Fitting a minibinder to a folate enzyme

A phenylalanine sits in a loop of 5-formyltetrahydrofolate cyclo-ligase from Enterococcus rivorum, offering an oily ring for a binder to lean on. Beside it runs a helix that mixes leucines with charged residues. This surface is the target for a 69-residue minibinder. All structures and outcomes here are computed rather than measured, and real binding may differ.

The target: MDKASARKLGLASLDWLLENQTIKEEKEQVLLDQLFSDSYWKEASSIAVIKPLPFEFNMNKVIEQGWREGKKMLVPCSRKERKLSFYAVYPETTFVSSTYGIDEPVGVTEFFDPIDLIIVPGVVFNQEGYRIGHGGGYYDRYLAQHEGKTCSLVFSEQMQEKWRPEVFDLPVQKLFIK

The starting binder: MDEEIEQFVEIPGLSEEGKEKLRQKLKDLKKELEEKGNSDPENFFIYAQMLRLQFKYELFQKQKKEKEQ

Backbone model:
């Protein structure tokens, strides 16, 4: 199937998880336990997390756990000029909603040091770690320049094998799937 | 009434005020995509569905908080 069709199936799966909140929350807890016990997480001092859209994976628990462990937690800014920049966030950081409903931090300083781990979002994933996002290939361009670790937290309902990555797409290095 | 937009505003339990807010955001989305040269109908569908799922999520969170009180 083409990527657009796979993306529609992925959004339907996320809609189903939204309708089934108890199942979603149980899967999220299993995925969090897997992440927090993994060497990618344990060895990372700086971790970039995309602040989730409301119906996606609840990344707030990831950010809060990183704070408890003394890790530097980073989120991206709005993509005004196709530049992906990451900003350190703290428990006192104030967020405002964007036009697309994505929370954006206010009064933050850009982080320029190497990032140890990036947790990458997607709508659809395959077993090789390739993703279909919301569109535009935005994260793939950043991943091409990233030297650290990459992973994704994936609901099994988002897995789809019947599509082909494009030539310049990059897989994440590790999938946590439930 | 724009048929393309109206298919996304029907969410069980969403108030008429909520539907109008979603309708306006969908109109704004369509205008923004056209201004940026993203007039492919599939792009509108994907982003519109994401907005719809966001409104649905907020509705479910409100209902969950009301039950916990």
């Amino acid at each position: 199937m083409d990527k657009a069709s796979a993306r529609k199936l992925g959004l339907a799966s996320l809609d189903w998880l939204l309708e089934n909140q108890t199942i979603k929350e149980e899967k999220e807890q299993v995925l969090l336990d897997q992440l927090f016990s993994d060497s990618y997480w344990k060895e990372a001092s700086s971790i970039a997390v995309i602040k989730p859209l409301p119906f996606e994976f609840n990344m707030n628990k990831v950010i809060e756990q990183g704070w408890r462990e003394g890790k530097k937690m980073l989120v991206p800014c709005s993509r005004k000029e196709r530049k992906l920049s990451f900003y350190a966030v703290y428990p006192e950081t104030t967020f405002v909603s964007s036009t697309y409903g994505i929370d954006e931090p206010v009064g933050v300083t850009e982080f320029f040091d190497p990032i140890d781990l990036i947790i990458v979002p997607g709508v659809v994933f395959n077993q090789e770690g390739y993703r279909i996002g919301h569109g535009g290939g935005y994260y793939d361009r950043y991943l091409a320049q990233h030297e650290g670790k990459t992973c994704s937290l994936v609901f099994s309902e988002q897995m789809q094998e019947k599509w082909r990555p494009e030539v310049f797409d990059l897989p994440v290095q590790k999938l946590f799937i439930k | 009434m724009d048929e393309e937009i109206e298919q996304f505003v029907e969410i069980p339990g969403l108030s008429e005020e909520g539907k109008e807010k979603l309708r306006q955001k969908l109109k704004d989305l369509k205008k923004e995509l056209e201004e940026k040269g993203n007039s492919d109908p599939e792009n509108f569908f994907i982003y519109a569905q994401m907005l719809r799922l966001q409104f649905k999520y907020e509705l479910f969170q409100k209902q969950k908080k009301e039950k916990e009180q």

The ring belongs to the target's Phe55, and the binder meets it with its third helix, which holds every swapped position from 42 onward. Each variant is made from, and compared with, the best design so far, called the template.

The first variant changes leucine 29 to aspartate, leucine 53 to tyrosine and glutamine 54 to threonine. Leu29, in the binder's second helix, touches target Tyr100, its Leu53 meets target Asp15 and Phe55, and its Gln54 rests on target Pro54. Predicted binding falls far below the template's. No reliable pose emerges, so the contacts cannot show which swap is responsible.

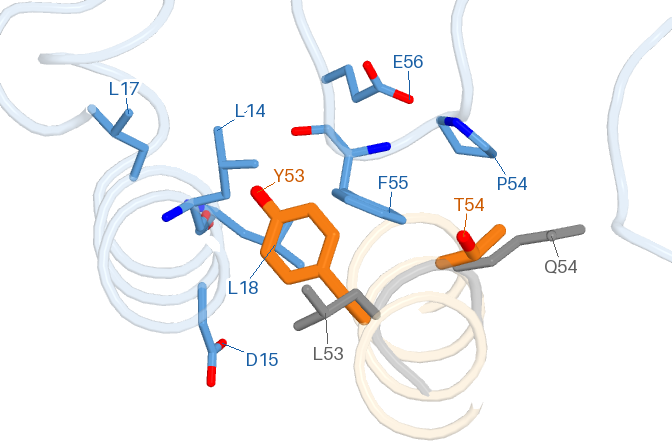
Leucine 53 to tyrosine and glutamine 54 to threonine, overlaid on the template's pose, with old side chains gray, new ones orange and target residues, including Asp15, Pro54 and Phe55, blue. Each close-up shows one of several predicted models, with close polar atoms joined by dashes; the discussion ignores those that don't recur across predictions.

Next comes tyrosine 57 to histidine, where the old ring lies against target Leu18, Pro54 and Phe55. The swap is predicted to yield a looser binder. Histidine keeps the same neighbors, though its smaller, more polar ring may cover them less well in this template.

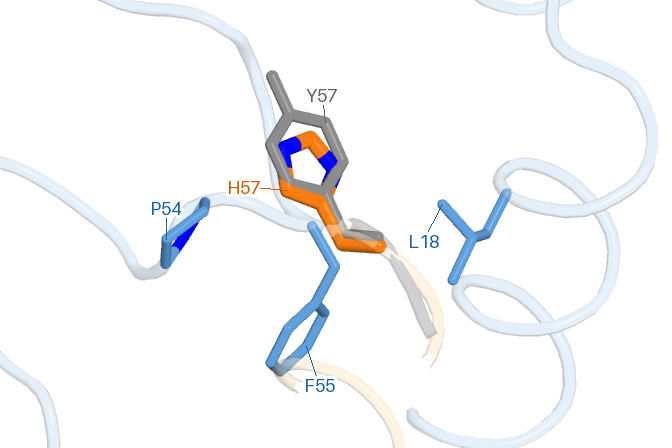
Tyrosine 57 to histidine beside target Leu18, Pro54 and Phe55.

Phenylalanine 45 to methionine, glutamine 49 to phenylalanine and lysine 64 to alanine replace residues touching target Lys8, Leu11 and Glu25, respectively. With these swaps, the modeled binder holds the target less firmly. Phe49 still meets target Leu11, but Met45 and Ala64 find no steady partner, and Ile46 slips off that leucine. Lost packing and the missing salt bridge to Glu25 may both contribute.

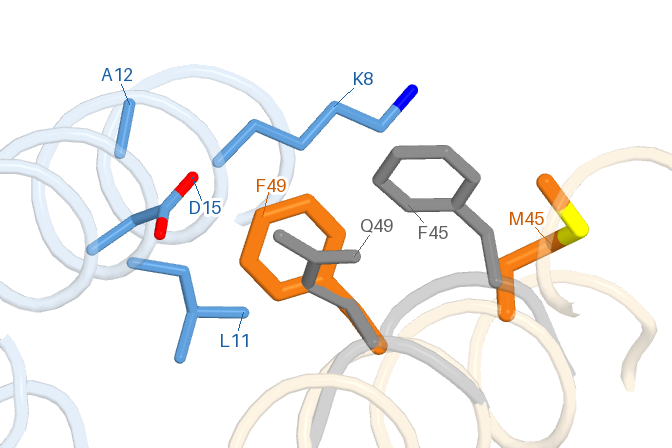
Glutamine 49 to phenylalanine and phenylalanine 45 to methionine near target Lys8 and Leu11.

Glutamine 54 to methionine changes a residue resting on target Pro54. In the model, this favors binding, and the variant becomes the template. Met54 reaches the target's Leu53 and Phe55 as well as Pro54, suggesting that a flexible, nonpolar chain suits this greasy loop better than an amide. Elsewhere, binder Met50 gains target Leu11, while binder Leu29 leaves target Tyr100.

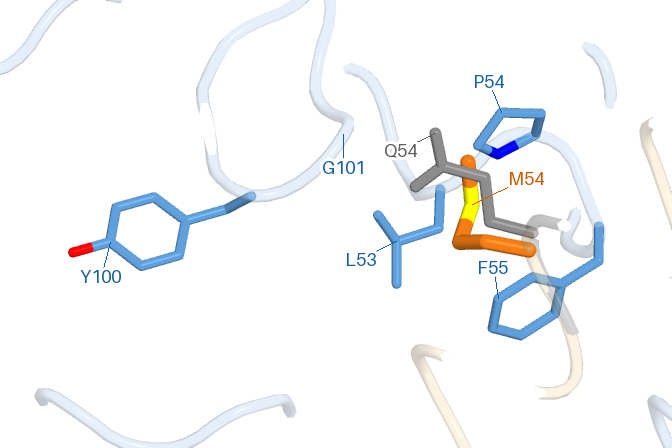
Glutamine 54 to methionine beside target Leu53, Pro54 and Phe55.

Lysine 64 to arginine alters the salt bridge partner of target Glu25. The modeled complex suggests essentially unchanged binding, so the template stays. Arginine keeps the bridge and adds a hydrogen bond to target Gln21, which may bring little because water competes for such bonds.

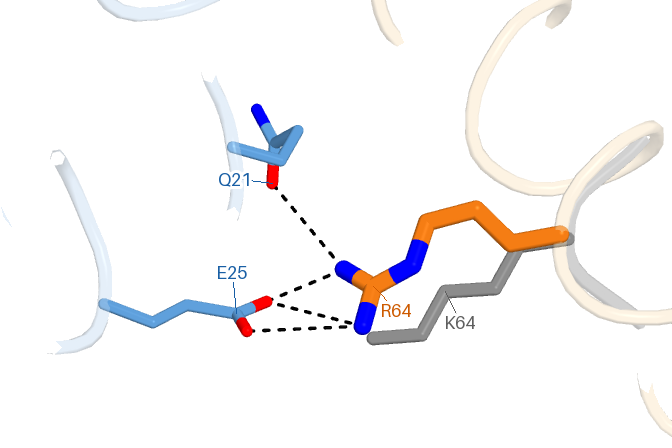
Lysine 64 to arginine with target Gln21 and Glu25.

Phenylalanine 60 to alanine replaces a ring lying on target Leu18 and Glu19. Engineered into the template, it loosens predicted binding. Alanine only grazes target Leu18 and Gln21, so its methyl group is probably too small to cover this patch.

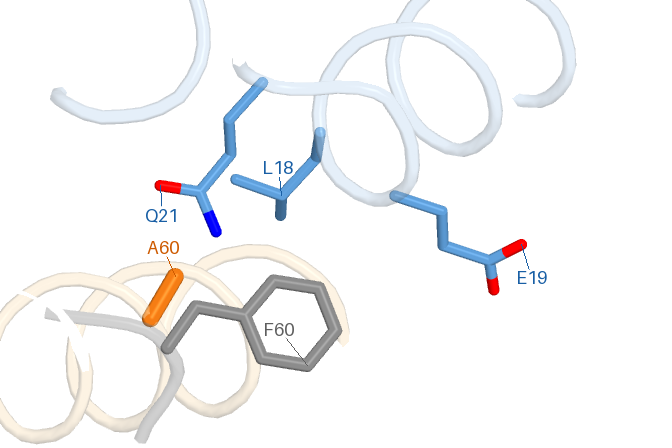
Phenylalanine 60 to alanine near target Leu18, Glu19 and Gln21.

Another variant combines tyrosine 47 to aspartate, methionine 50 to asparagine and lysine 56 to leucine. Tyr47 hydrogen-bonds to the backbone of target His134, Met50 nestles among target Leu11, Leu53, Phe55 and His134, and Lys56 forms salt bridges with target Asp15 and Glu19. The variant greatly underperforms the template in predicted binding. Its placement is uncertain, but a polar group in an oily hollow and the loss of a paired charge are both plausible causes.

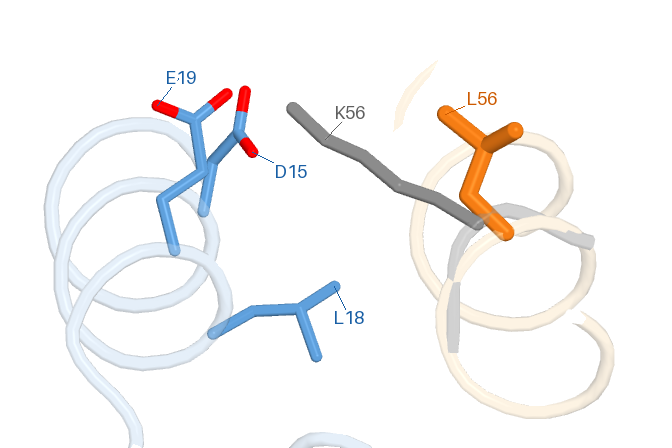
Lysine 56 to leucine, overlaid on the template's pose near target Asp15, Leu18 and Glu19.

Leucine 33 to methionine, in the second helix, comes with isoleucine 46 to glutamate and glutamate 66 to lysine. Only Ile46 has steady partners, the target's Arg7, Lys8 and Leu11. Together the swaps are expected to yield a looser binder. Glu46 forms a salt bridge with Arg7 but gives up the other two, so the new charge pair may not repay the lost packing.

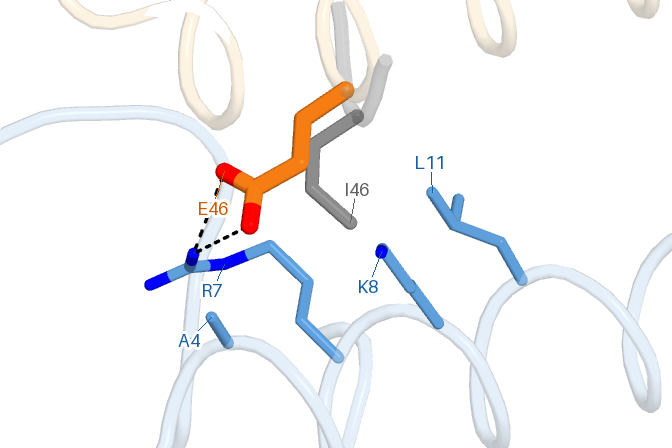
Isoleucine 46 to glutamate among target Ala4, Arg7, Lys8 and Leu11.

Now take glutamate 42 to tyrosine, methionine 50 to histidine and leucine 53 to tryptophan. Glu42 touches target Ala4 and pairs with target Lys8, while the other two flank target Phe55. The binder is predicted to hold the target far less firmly. The model cannot place it with confidence, perhaps because three new rings crowd the interface.

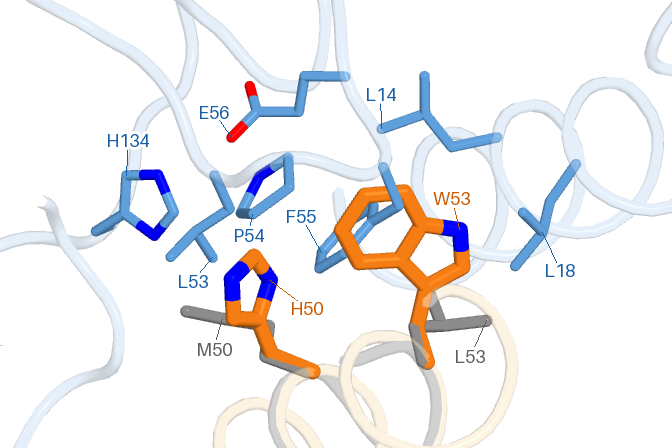
Methionine 50 to histidine and leucine 53 to tryptophan, overlaid on the template's pose near target Leu18, Phe55 and His134.

Glutamate 42 to aspartate and methionine 50 to isoleucine revisit the charge beside target Lys8 and the hollow beside target Phe55. The pair favors computed binding, and both swaps join the template. Asp42 keeps the salt bridge and now also presses against Lys8, though it remains near the like-charged target Asp2. Ile50 retains target Leu11, Phe55 and His134 but loses the target's Leu53. Shorter, less flexible chains may cost less to hold in place, but neither swap can be credited alone.

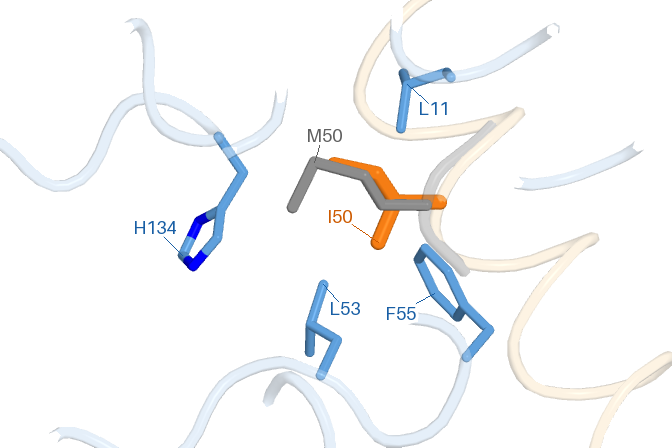
Methionine 50 to isoleucine among target Leu11, Leu53, Phe55 and His134.

Tyrosine 47 to lysine, glutamine 49 to methionine and tyrosine 57 to histidine follow. Tyr47 now only brushes target His134, Gln49 touches target Leu11, and Tyr57 covers target Leu18, Pro54 and Phe55. The modeled complex suggests tighter binding, and all three are carried forward. Lys47 has no lasting contact, Met49 spans target Lys8 and Leu11, and His57 keeps tyrosine's partners. Binder Leu53 also gains target Leu11. Since histidine alone fared worse earlier, better packing around Leu11 is a plausible, though unproven, explanation.

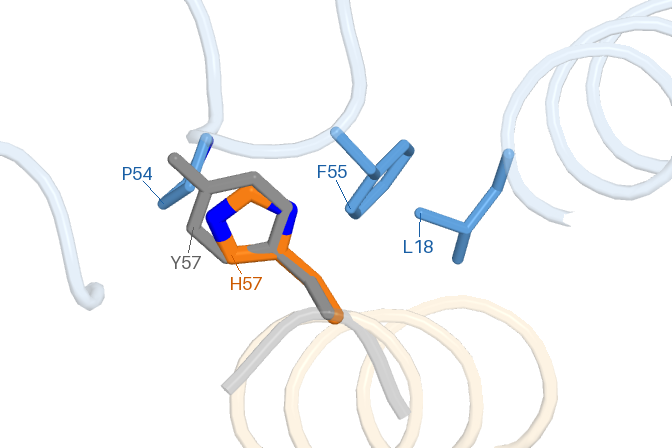
Tyrosine 57 to histidine against target Leu18, Pro54 and Phe55.

Glutamine 7 to lysine, in the first helix and off the interface, accompanies phenylalanine 60 to isoleucine and lysine 64 to arginine. Phe60 covers target Leu18 and Glu19, and Lys64 pairs with target Glu25. These swaps roughly preserve predicted binding and are not kept. Ile60 touches target Leu18 and Gln21, while Arg64 keeps the bridge and hydrogen-bonds to Gln21. Isoleucine may supply the bulk that alanine lacks.

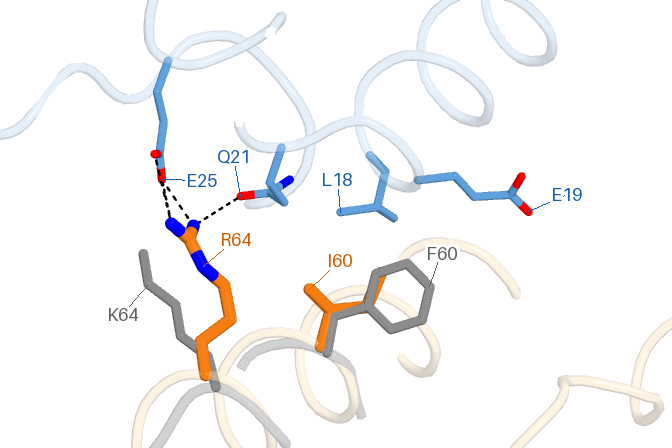
Phenylalanine 60 to isoleucine and lysine 64 to arginine near target Leu18, Gln21 and Glu25.

Three lysines change next: lysine 36 to serine in the second helix, lysine 64 to arginine and lysine 67 to alanine. Only Lys64 steadily engages the target, at Glu25. Computed binding parallels that of the template, which stays. Arg64 maintains the salt bridge and the other two still lack partners, which probably explains the tie.

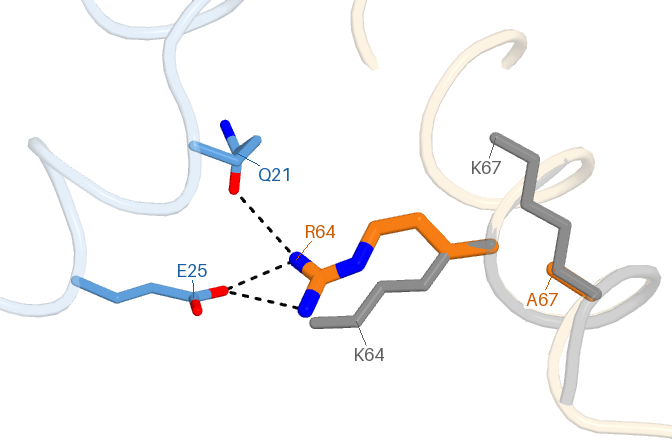
Lysine 64 to arginine and lysine 67 to alanine, with target Gln21 and Glu25.

Phenylalanine 60 to isoleucine and lysine 64 to arginine then appear by themselves, replacing the partners of target Leu18, Glu19 and Glu25. They yield a binder predicted to be about equivalent, and the template stands. Both again reach target Gln21, and binder Met54 picks up target Tyr100. The earlier swap at position 7 apparently mattered little.

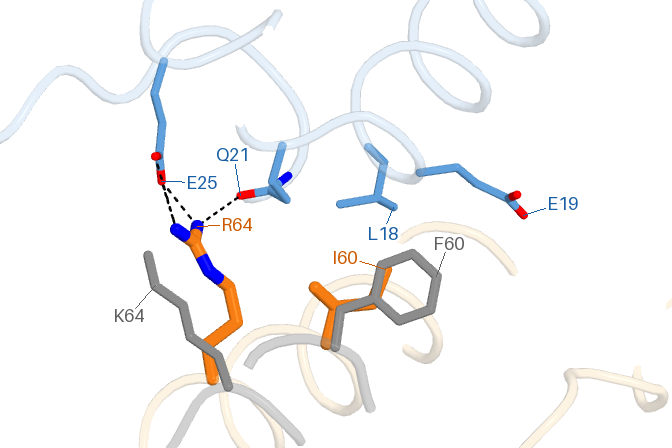
Phenylalanine 60 to isoleucine and lysine 64 to arginine beside target Leu18, Glu19, Gln21 and Glu25.

Histidine 57 to methionine changes the ring facing target Leu18, Pro54 and Phe55. With it, the binder is expected to hold the target less firmly. Methionine keeps the first two but loses Phe55, which both tyrosine and histidine reach, suggesting that a flat ring fits here better.

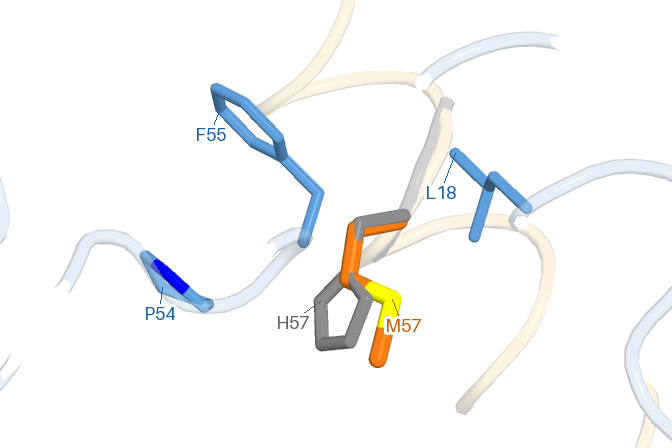
Histidine 57 to methionine near target Leu18, Pro54 and Phe55.

Isoleucine 50 to valine and leucine 53 to alanine alter two binder residues that both touch target Leu11 and Phe55. Applied to the template, they strongly disfavor predicted binding. There is no trustworthy pose to inspect, but trimming both chains probably leaves a gap in the middle of the interface.

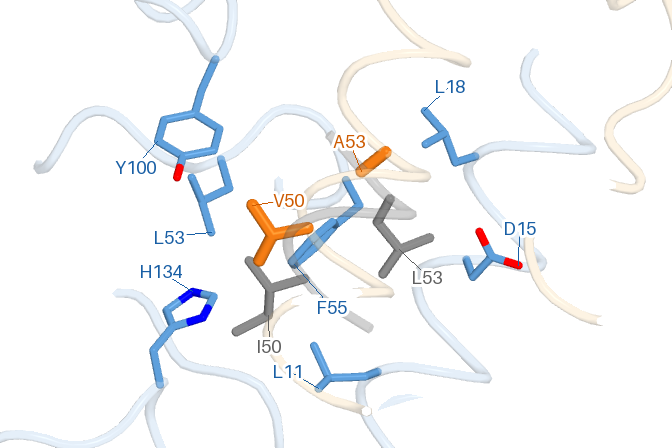
Isoleucine 50 to valine and leucine 53 to alanine, overlaid on the template's pose near target Leu11, Asp15, Phe55 and His134.

Histidine 57 to tyrosine joins phenylalanine 60 to isoleucine and lysine 64 to arginine, along the stretch touching target Phe55, Leu18 and Glu25. The modeled complex suggests no real change in binding, and the template stays. Tyr57 keeps histidine's partners, Ile60 holds target Leu18 and Arg64 bridges to target Glu25. Since the latter two swaps were neutral together, the two rings seem interchangeable in this template.

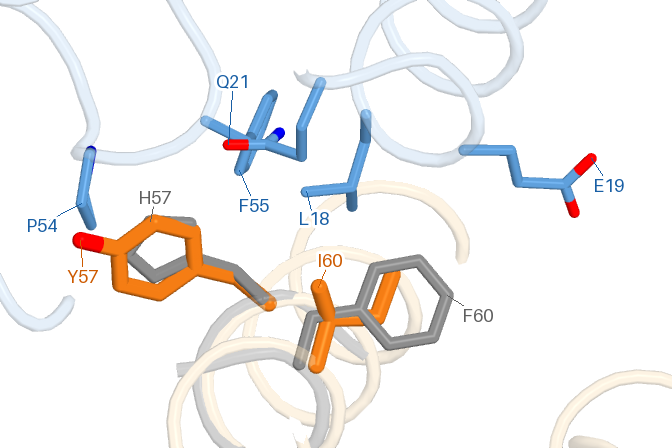
Histidine 57 to tyrosine and phenylalanine 60 to isoleucine near target Leu18, Pro54 and Phe55.

The best design overall therefore carries Asp42, Lys47, Met49, Ile50, Met54 and His57. It is predicted to bind far better than the start, with a confidently modeled interface.

Its sequence: MDEEIEQFVEIPGLSEEGKEKLRQKLKDLKKELEEKGNSDPDNFFIKAMILRLMFKHELFQKQKKEKEQ

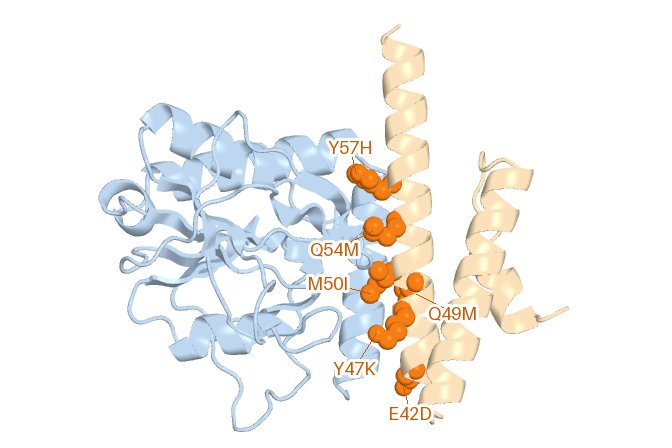
The final complex, with the target pale blue, the binder pale orange and side chains that differ from the start as orange spheres.

The predictions favor a helix with a nonpolar center over the target's Leu11 and Phe55. On the binder, that means Met49, Ile50, Leu53 and Met54, though only Met54 has its benefit shown by a lone swap. Position 57 does best with a ring, and position 60 with a sizable hydrophobic chain against target Leu18. At the other end, binder Phe45 and Ile46 lie against target Lys8.

Around that center, the favored design matches charges: Asp42 meets target Lys8, Arg52 and Lys56 meet target Asp15, Lys56 also reaches target Glu19, and lysine or arginine at 64 meets target Glu25. The predictions argue against alanine at 60 and methionine at 57. Less directly, because those swaps came in groups, they discourage a charge at 46, removing the charges at 56 and 64, and small, polar or bulky aromatic side chains at 50 and 53.